# Editing a minibinder against a STAS/SEC14 domain protein

The target is a STAS/SEC14 domain-containing protein from Flammeovirgaceae. Its site combines a greasy helical patch with a loop of exposed backbone.

Target sequence: MEETFFKIEFIEELNLSHLTFQRKCTSDHFRLAYGQLVELFHSKGHNNHITDTSTMGVIGVVDQQWVKANVVPNMRKFADKTKKLNIALILGNDIFATFAAKNIARNFLDKQNIDIHYFAGEAEAFDWFKEERTLAA

Starting binder, 93 residues: MSEEEEKEELLRALRKKREELRKKLEEKGIVNEKALRAYELAEKVINGEATDEDFEVDEDDEFFGGFYEGEEGSDKDFIFNAAYNLENVEELL

Computed backbone of the complex, before any changes:
């Protein structure tokens, strides 16, 4: 049932989690998605993540605040501490989703060894991780 | 982009969402209490008349975006919550 609202994949070759929203989420489903993402970071200790925000819809203010307070700090906490936490945000045409993502991200720019980048599509984001993995090796 | 430019862009998007909802409600002939409230709140935000109390919600409210008692919202926060309400109503149609 969660797969009808969001999908989380782990791509071992890239040490990367990939979160996609399948449709507009309720507050509960939005928080469930990011809760499961944090658990994946705890389990894998990886350092690369993509969220595709293009279909998630408008996110209310209390949920934006919840992600700032609970999700990103715990991703950093559980991610591989020897590496940057690299986060790609795929931005769609929805201005509300775009500004919510940027509002959340600006709290973490250049902080806590976190690197956040914006992309118009998945291909560009995956290319970034291939380059980042090569440079880090 | 400046804070004012972001706010103006968000307001333009909110006006568009409100108009899109209005057209759907007319097409389907659906009028319900939640749709009317969502529309009213969006109009207040667009007109610069919204207050924190307009968006006060209980912690278990899954439908309306808002603030808990005693919290304050910015103009951009009001815009986000109004857009959230309109989108939730649209999902019911």
């Amino acid at each position: 049932m969660e797969e009808t609202f969001f999908k989380i994949e782990f791509i071992e070759e890239l040490n990367l989690s990939h979160l996609t929203f399948q449709r507009k989420c309720t507050s509960d489903h939005f928080r469930l998605a990011y809760g499961q993402l944090v658990e994946l970071f705890h389990s894998k200790g990886h350092n690369n993540h993509i969220t595709d925000t293009s279909t998630m819809g408008v996110i209310g203010v209390v949920d934006q605040q919840w992600v700032k307070a609970n999700v990103v700090p715990n991703m950093r906490k559980f991610a591989d501490k020897t590496k940057k936490l690299n986060i790609a945000l795929i931005l769609g045409n929805d201005i509300f989703a775009t500004f919510a993502a940027k509002n959340i991200a600006r709290n973490f720019l250049d902080k806590q060894n976190i690197d956040i980048h914006y992309f118009a599509g998945e291909a560009e984001a995956f290319d970034w991780f291939k380059e980042e993995r090569t440079l880090a090796a | 982009m400046s804070e004012e430019e972001e706010k103006e862009e968000l307001l333009r998007a909110l006006r568009k969402k409100r108009e899109e909802l209005r057209k759907k409600l007319e097409e389907k002939g659906i009028v319900n209490e939640k749709a009317l409230r969502a529309y009213e709140l969006a109009e207040k935000v667009i007109n610069g008349e919204a207050t924190d109390e307009d968006f006060e919600v209980d912690e278990d409210d899954e439908f309306f975006g808002g603030f808990y008692e005693g919290e304050e919202g910015s103009d951009k926060d009001f815009i986000f919550n109004a857009a959230y309400n309109l989108e939730n109503v649209e999902e019911l149609l």

The binder's first and third helices meet target F96 and F99, and the third also follows the target loop from V58 toward V61. All structures and binding changes here are computed predictions, not measurements.

## K76A

Binder K76, in helix 3, lies near the similarly charged target R106. What does alanine do here?

Result: The mutant ranks far worse and cannot be placed reliably. Removing a possible repulsion does not explain this.

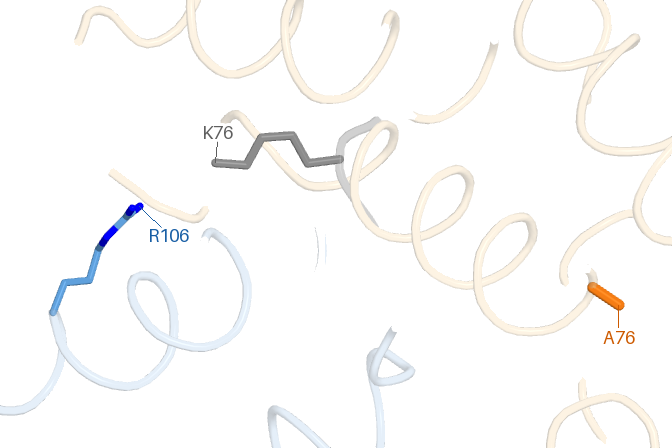
K76A near target R106, with the old side chain gray, the new one orange and target residues blue. In every panel, a dashed line is a polar contact in that particular model; the text goes by what most predictions agree on, which may be fewer bonds.

## E62K

Binder loop residue E62 has no stable contact with the target. Does reversing its charge matter?

Result: The edit is expected to hurt badly. K62 makes no lasting contact either, but the binder shifts: its M1 leaves target F99, and its N81 leaves target V61. The effect appears indirect.

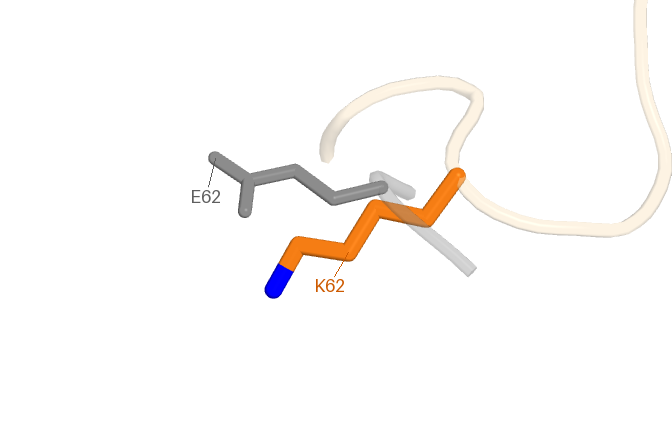
E62K, with no target residue close enough to draw.

## E9K + E53S + E87H

Binder E9, in helix 1, touches target I95 and F99, while loop residue E53 is free. Binder E87, in helix 3, sits near target D94, forms a salt bridge with K24 and hydrogen-bonds to the V58 backbone. How does replacing all three fare?

Result: It ranks far worse, with no dependable binding position. Losing E87's bonds is a plausible cause, but no edit is isolated.

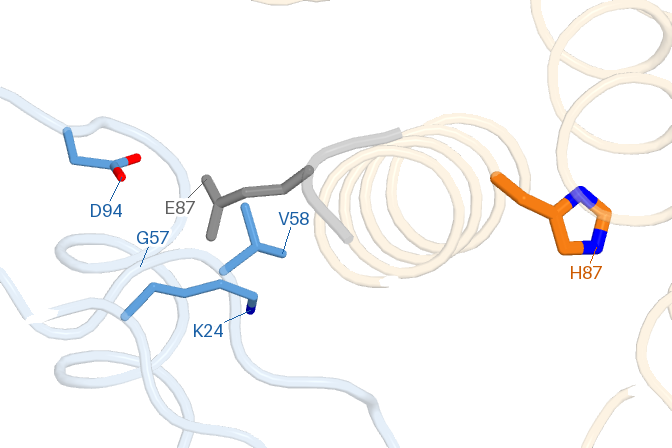
E87H with target K24, G57, V58 and D94.

## Y84F

Binder Y84, in helix 3, rests against target V58 and G60. What happens without its hydroxyl?

Result: The ranking falls sharply and the placement becomes uncertain. The hydroxyl may matter, though the modelled contacts do not show why.

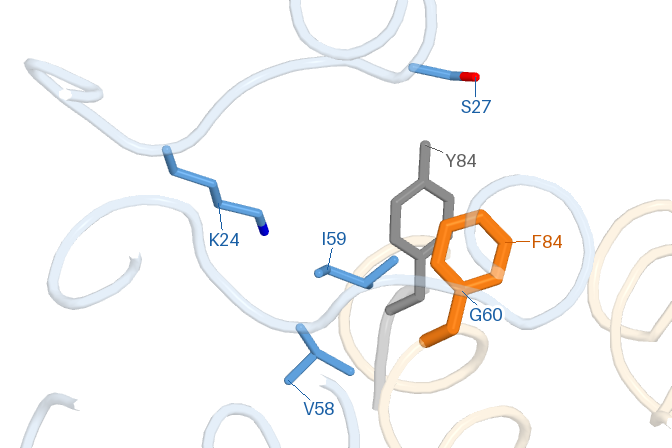
Y84F with target K24, S27, V58, I59 and G60.

## T51E

Binder T51 sits in a loop, without regular target contact. What does glutamate change?

Result: This mutant ranks better and becomes the best design so far. E51 itself binds nothing, but binder F67 now meets target V61, while binder Y68 touches target Q65 and hydrogen-bonds to the V62 backbone. The edit may reposition these loop residues indirectly.

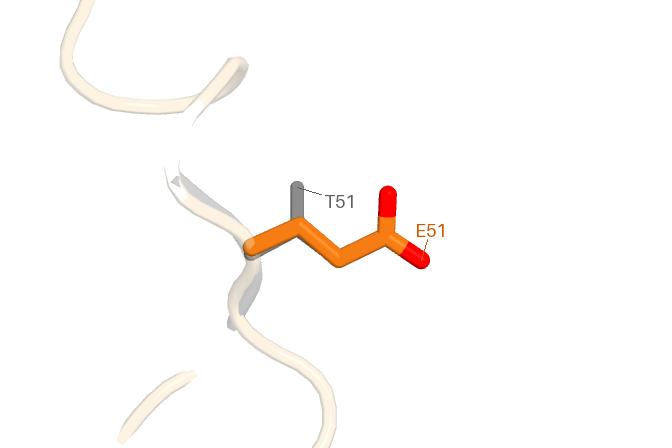
T51E, with no target residue close enough to draw.

## F64A

On the T51E design, binder loop residue F64 has no lasting target contact. What follows from trimming it to alanine?

Result: The edit is expected to hurt greatly, and no convincing complex emerges. The ring might support the binder's own loop, but interface contacts cannot settle that.

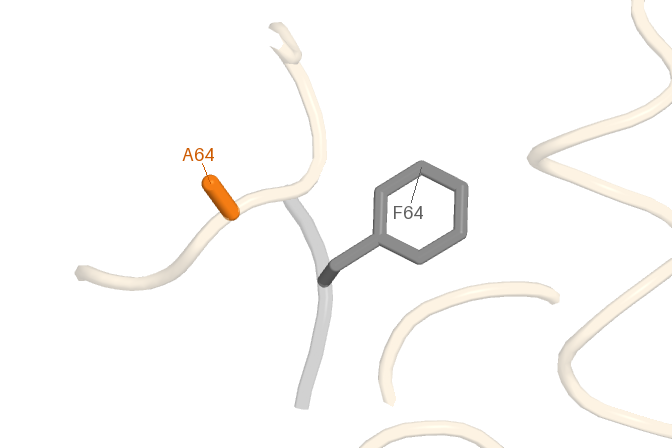
F64A, with no target residue close enough to draw.

## N81I

Binder N81, in helix 3, lies against target V61 and hydrogen-bonds to its backbone. How does a hydrophobic replacement compare?

Result: It ranks far worse and has no reliable placement. Isoleucine's side chain cannot hydrogen-bond, which probably leaves that backbone without a partner.

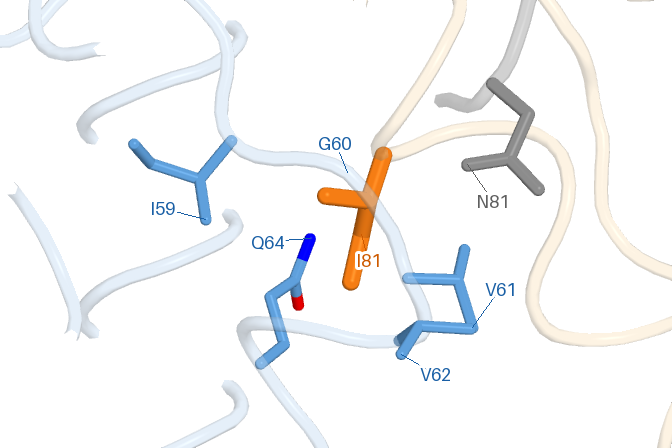
N81I with target I59, G60, V61, V62 and Q64.

## E62H

Binder E62 now lies near another negative residue, target D28. What does histidine do?

Result: The ranking is about the same, and the edit is not kept. H62 hydrogen-bonds to target S27 and D28, but binder Y68 loses its bond to target V62. These changes may offset each other.

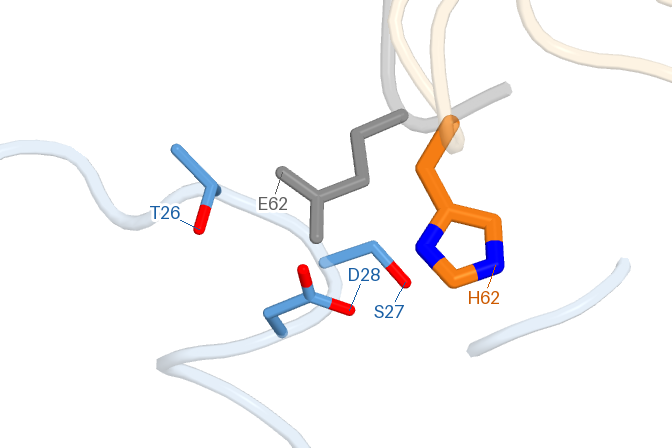
E62H with target T26, S27 and D28.

## G73E + F78A + F80N

Binder G73, in a loop, and F78, in helix 3, make no consistent target contact. Binder F80 presses against target F96, F99 and A100. What is their combined effect when replaced?

Result: The edits are expected to help, and all three join T51E in the best design so far. N80 hydrogen-bonds to target Q64 and the I59 backbone and touches V61 and F99, while E73 and A78 stay unengaged. Binder L10 gains target I95 and binder K76 gains target F99, though binder M1 and E6 lose their contacts. The new hydrogen bonds could explain the gain, but F80N is never tested alone.

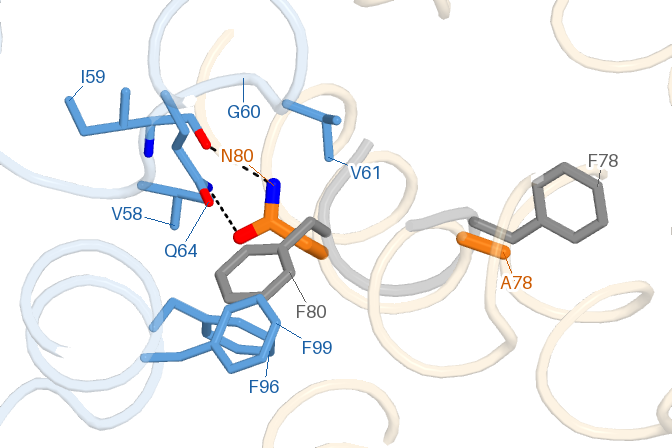
F80N and F78A with target V58, I59, G60, V61, Q64, F96 and F99.

## V31T + F64A + N81A

Binder loop residues V31 and F64 remain unengaged, while N81 bonds to the backbone of target V61. How does this combination compare with the best design so far?

Result: It ranks far worse. None of the new residues holds the target; binder F67 also leaves target V61, and binder L10 leaves target I95. Earlier single edits at 64 and 81 both hurt, so either position could contribute.

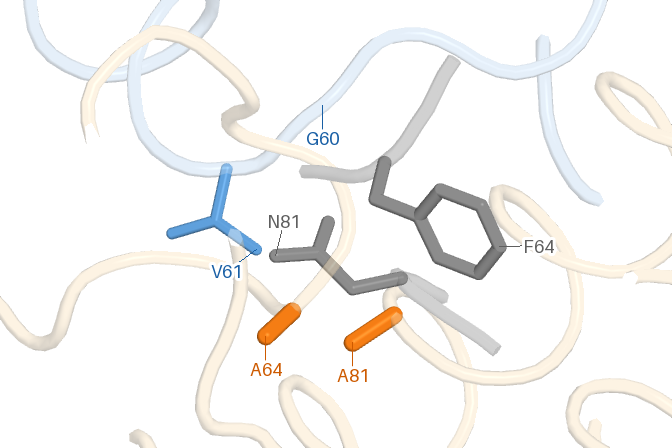
N81A and F64A with target G60 and V61.

## G66N + Y68L + D77S

In the binder's loop, G66 grazes target V62, and Y68 lies against target V62 and Q65. Binder D77, in helix 3, meets target V61. What happens when all three change?

Result: The ranking drops steeply. N66 and L68 only brush target V62. S77 still meets target V61, but binder F67 and N81 let go of it, suggesting a loosened grip on this region.

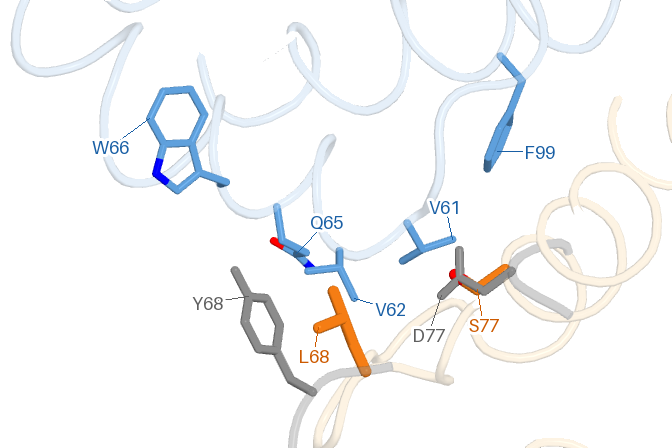
Y68L and D77S with target V61, V62, Q65, W66 and F99.

## D77S

Binder D77 rests against target V61. What does serine do on its own?

Result: This mutant ranks worse. S77 only skims target V61, although binder E91 gains contact with target K24. The shorter side chain may cover the valine less well.

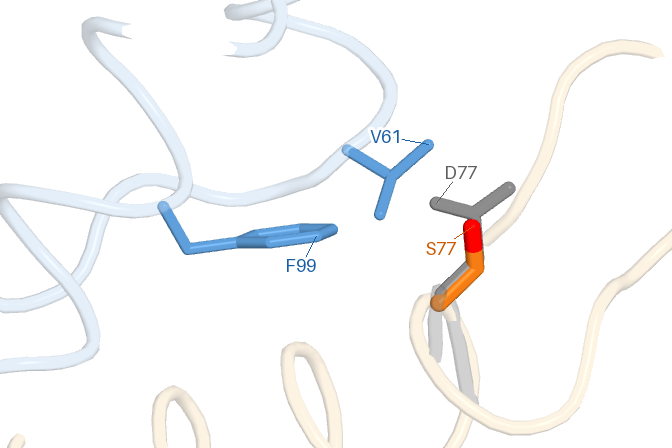
D77S with target V61 and F99.

## I79N

Binder I79, in helix 3, touches target F96 in the best design so far. How does a polar residue fare here?

Result: It is expected to hurt severely, leaving the binder's position uncertain. Asparagine is probably a poor partner for the greasy ring.

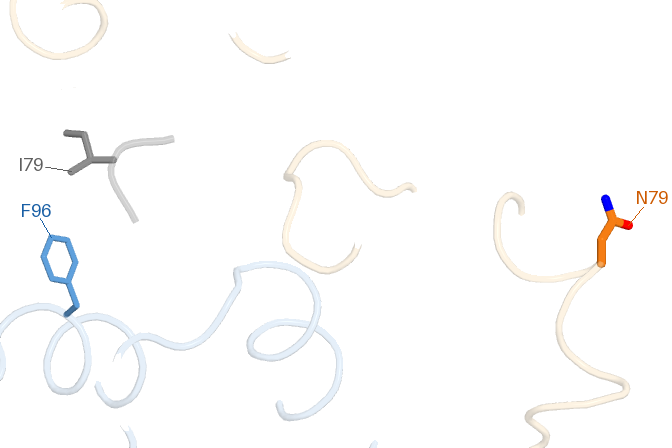
I79N with target F96.

## F67V

Binder loop residue F67 leans on target V61. What does a smaller hydrophobic side chain do?

Result: The mutant ranks worse. V67 keeps no regular contact, probably because it lacks the ring's reach.

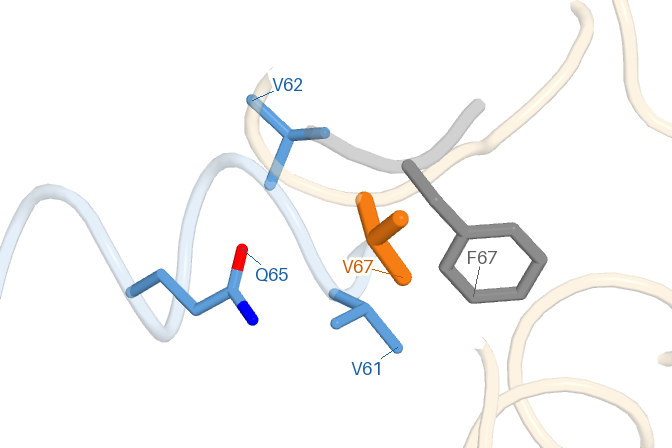
F67V with target V61, V62 and Q65.

## R22E + F67V + E72R

Binder R22, in helix 1, and loop residue E72 do not engage the target, whereas F67 meets target V61. What do two charge reversals do alongside F67V?

Result: The combination ranks worse, as F67V does alone. V67 just brushes target V61 and V62, E22 and R72 remain free, and binder E91 picks up target K24. Losing the ring could account for the decline.

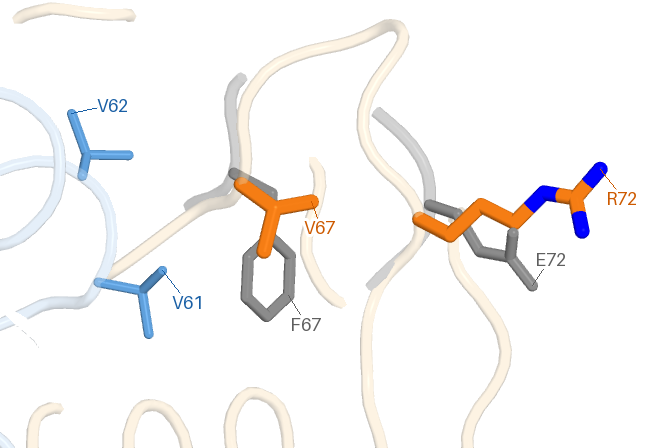
F67V and E72R with target V61 and V62.

## R22E + I46A + D77S

Neither binder R22 nor I46, in helix 2, has a stable target contact, while D77 touches target V61. How does this set fare?

Result: It ranks far worse. S77 only grazes target V61 and F99, and the other two residues stay unengaged. The drop exceeds that of D77S alone; I46A might weaken the binder's fold, but it is not isolated.

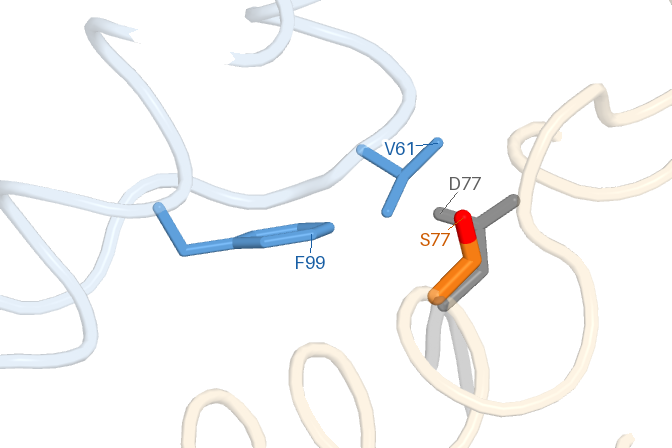
D77S with target V61 and F99.

## What this target wants

The best design overall carries T51E + G73E + F78A + F80N. It ranks better than the start and has a confidently predicted interface.

Final sequence: MSEEEEKEELLRALRKKREELRKKLEEKGIVNEKALRAYELAEKVINGEAEDEDFEVDEDDEFFGGFYEGEEESDKDAINNAAYNLENVEELL

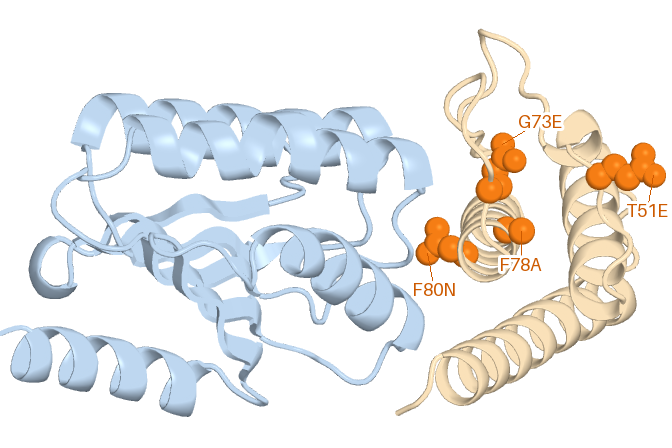
The final complex, with the target pale blue, the binder pale orange and changed side chains as orange spheres.

The predictions favor hydrophobic cover for target I95, F96 and F99, supplied by binder L10, A13, I79 and A83. Along target V58 to Q65, they favor hydrogen-bonding side chains, binder N80, N81 and E87, flanked by D77 and the rings of F67, Y68 and Y84. Binder E87 also pairs with target K24.

They disfavor shrinking binder F67 or D77, making I79 polar, making N81 hydrophobic, or removing the Y84 hydroxyl. K76A, E62K and F64A also rank far worse without an obvious interface explanation, so a residue with little target contact is not necessarily free to change.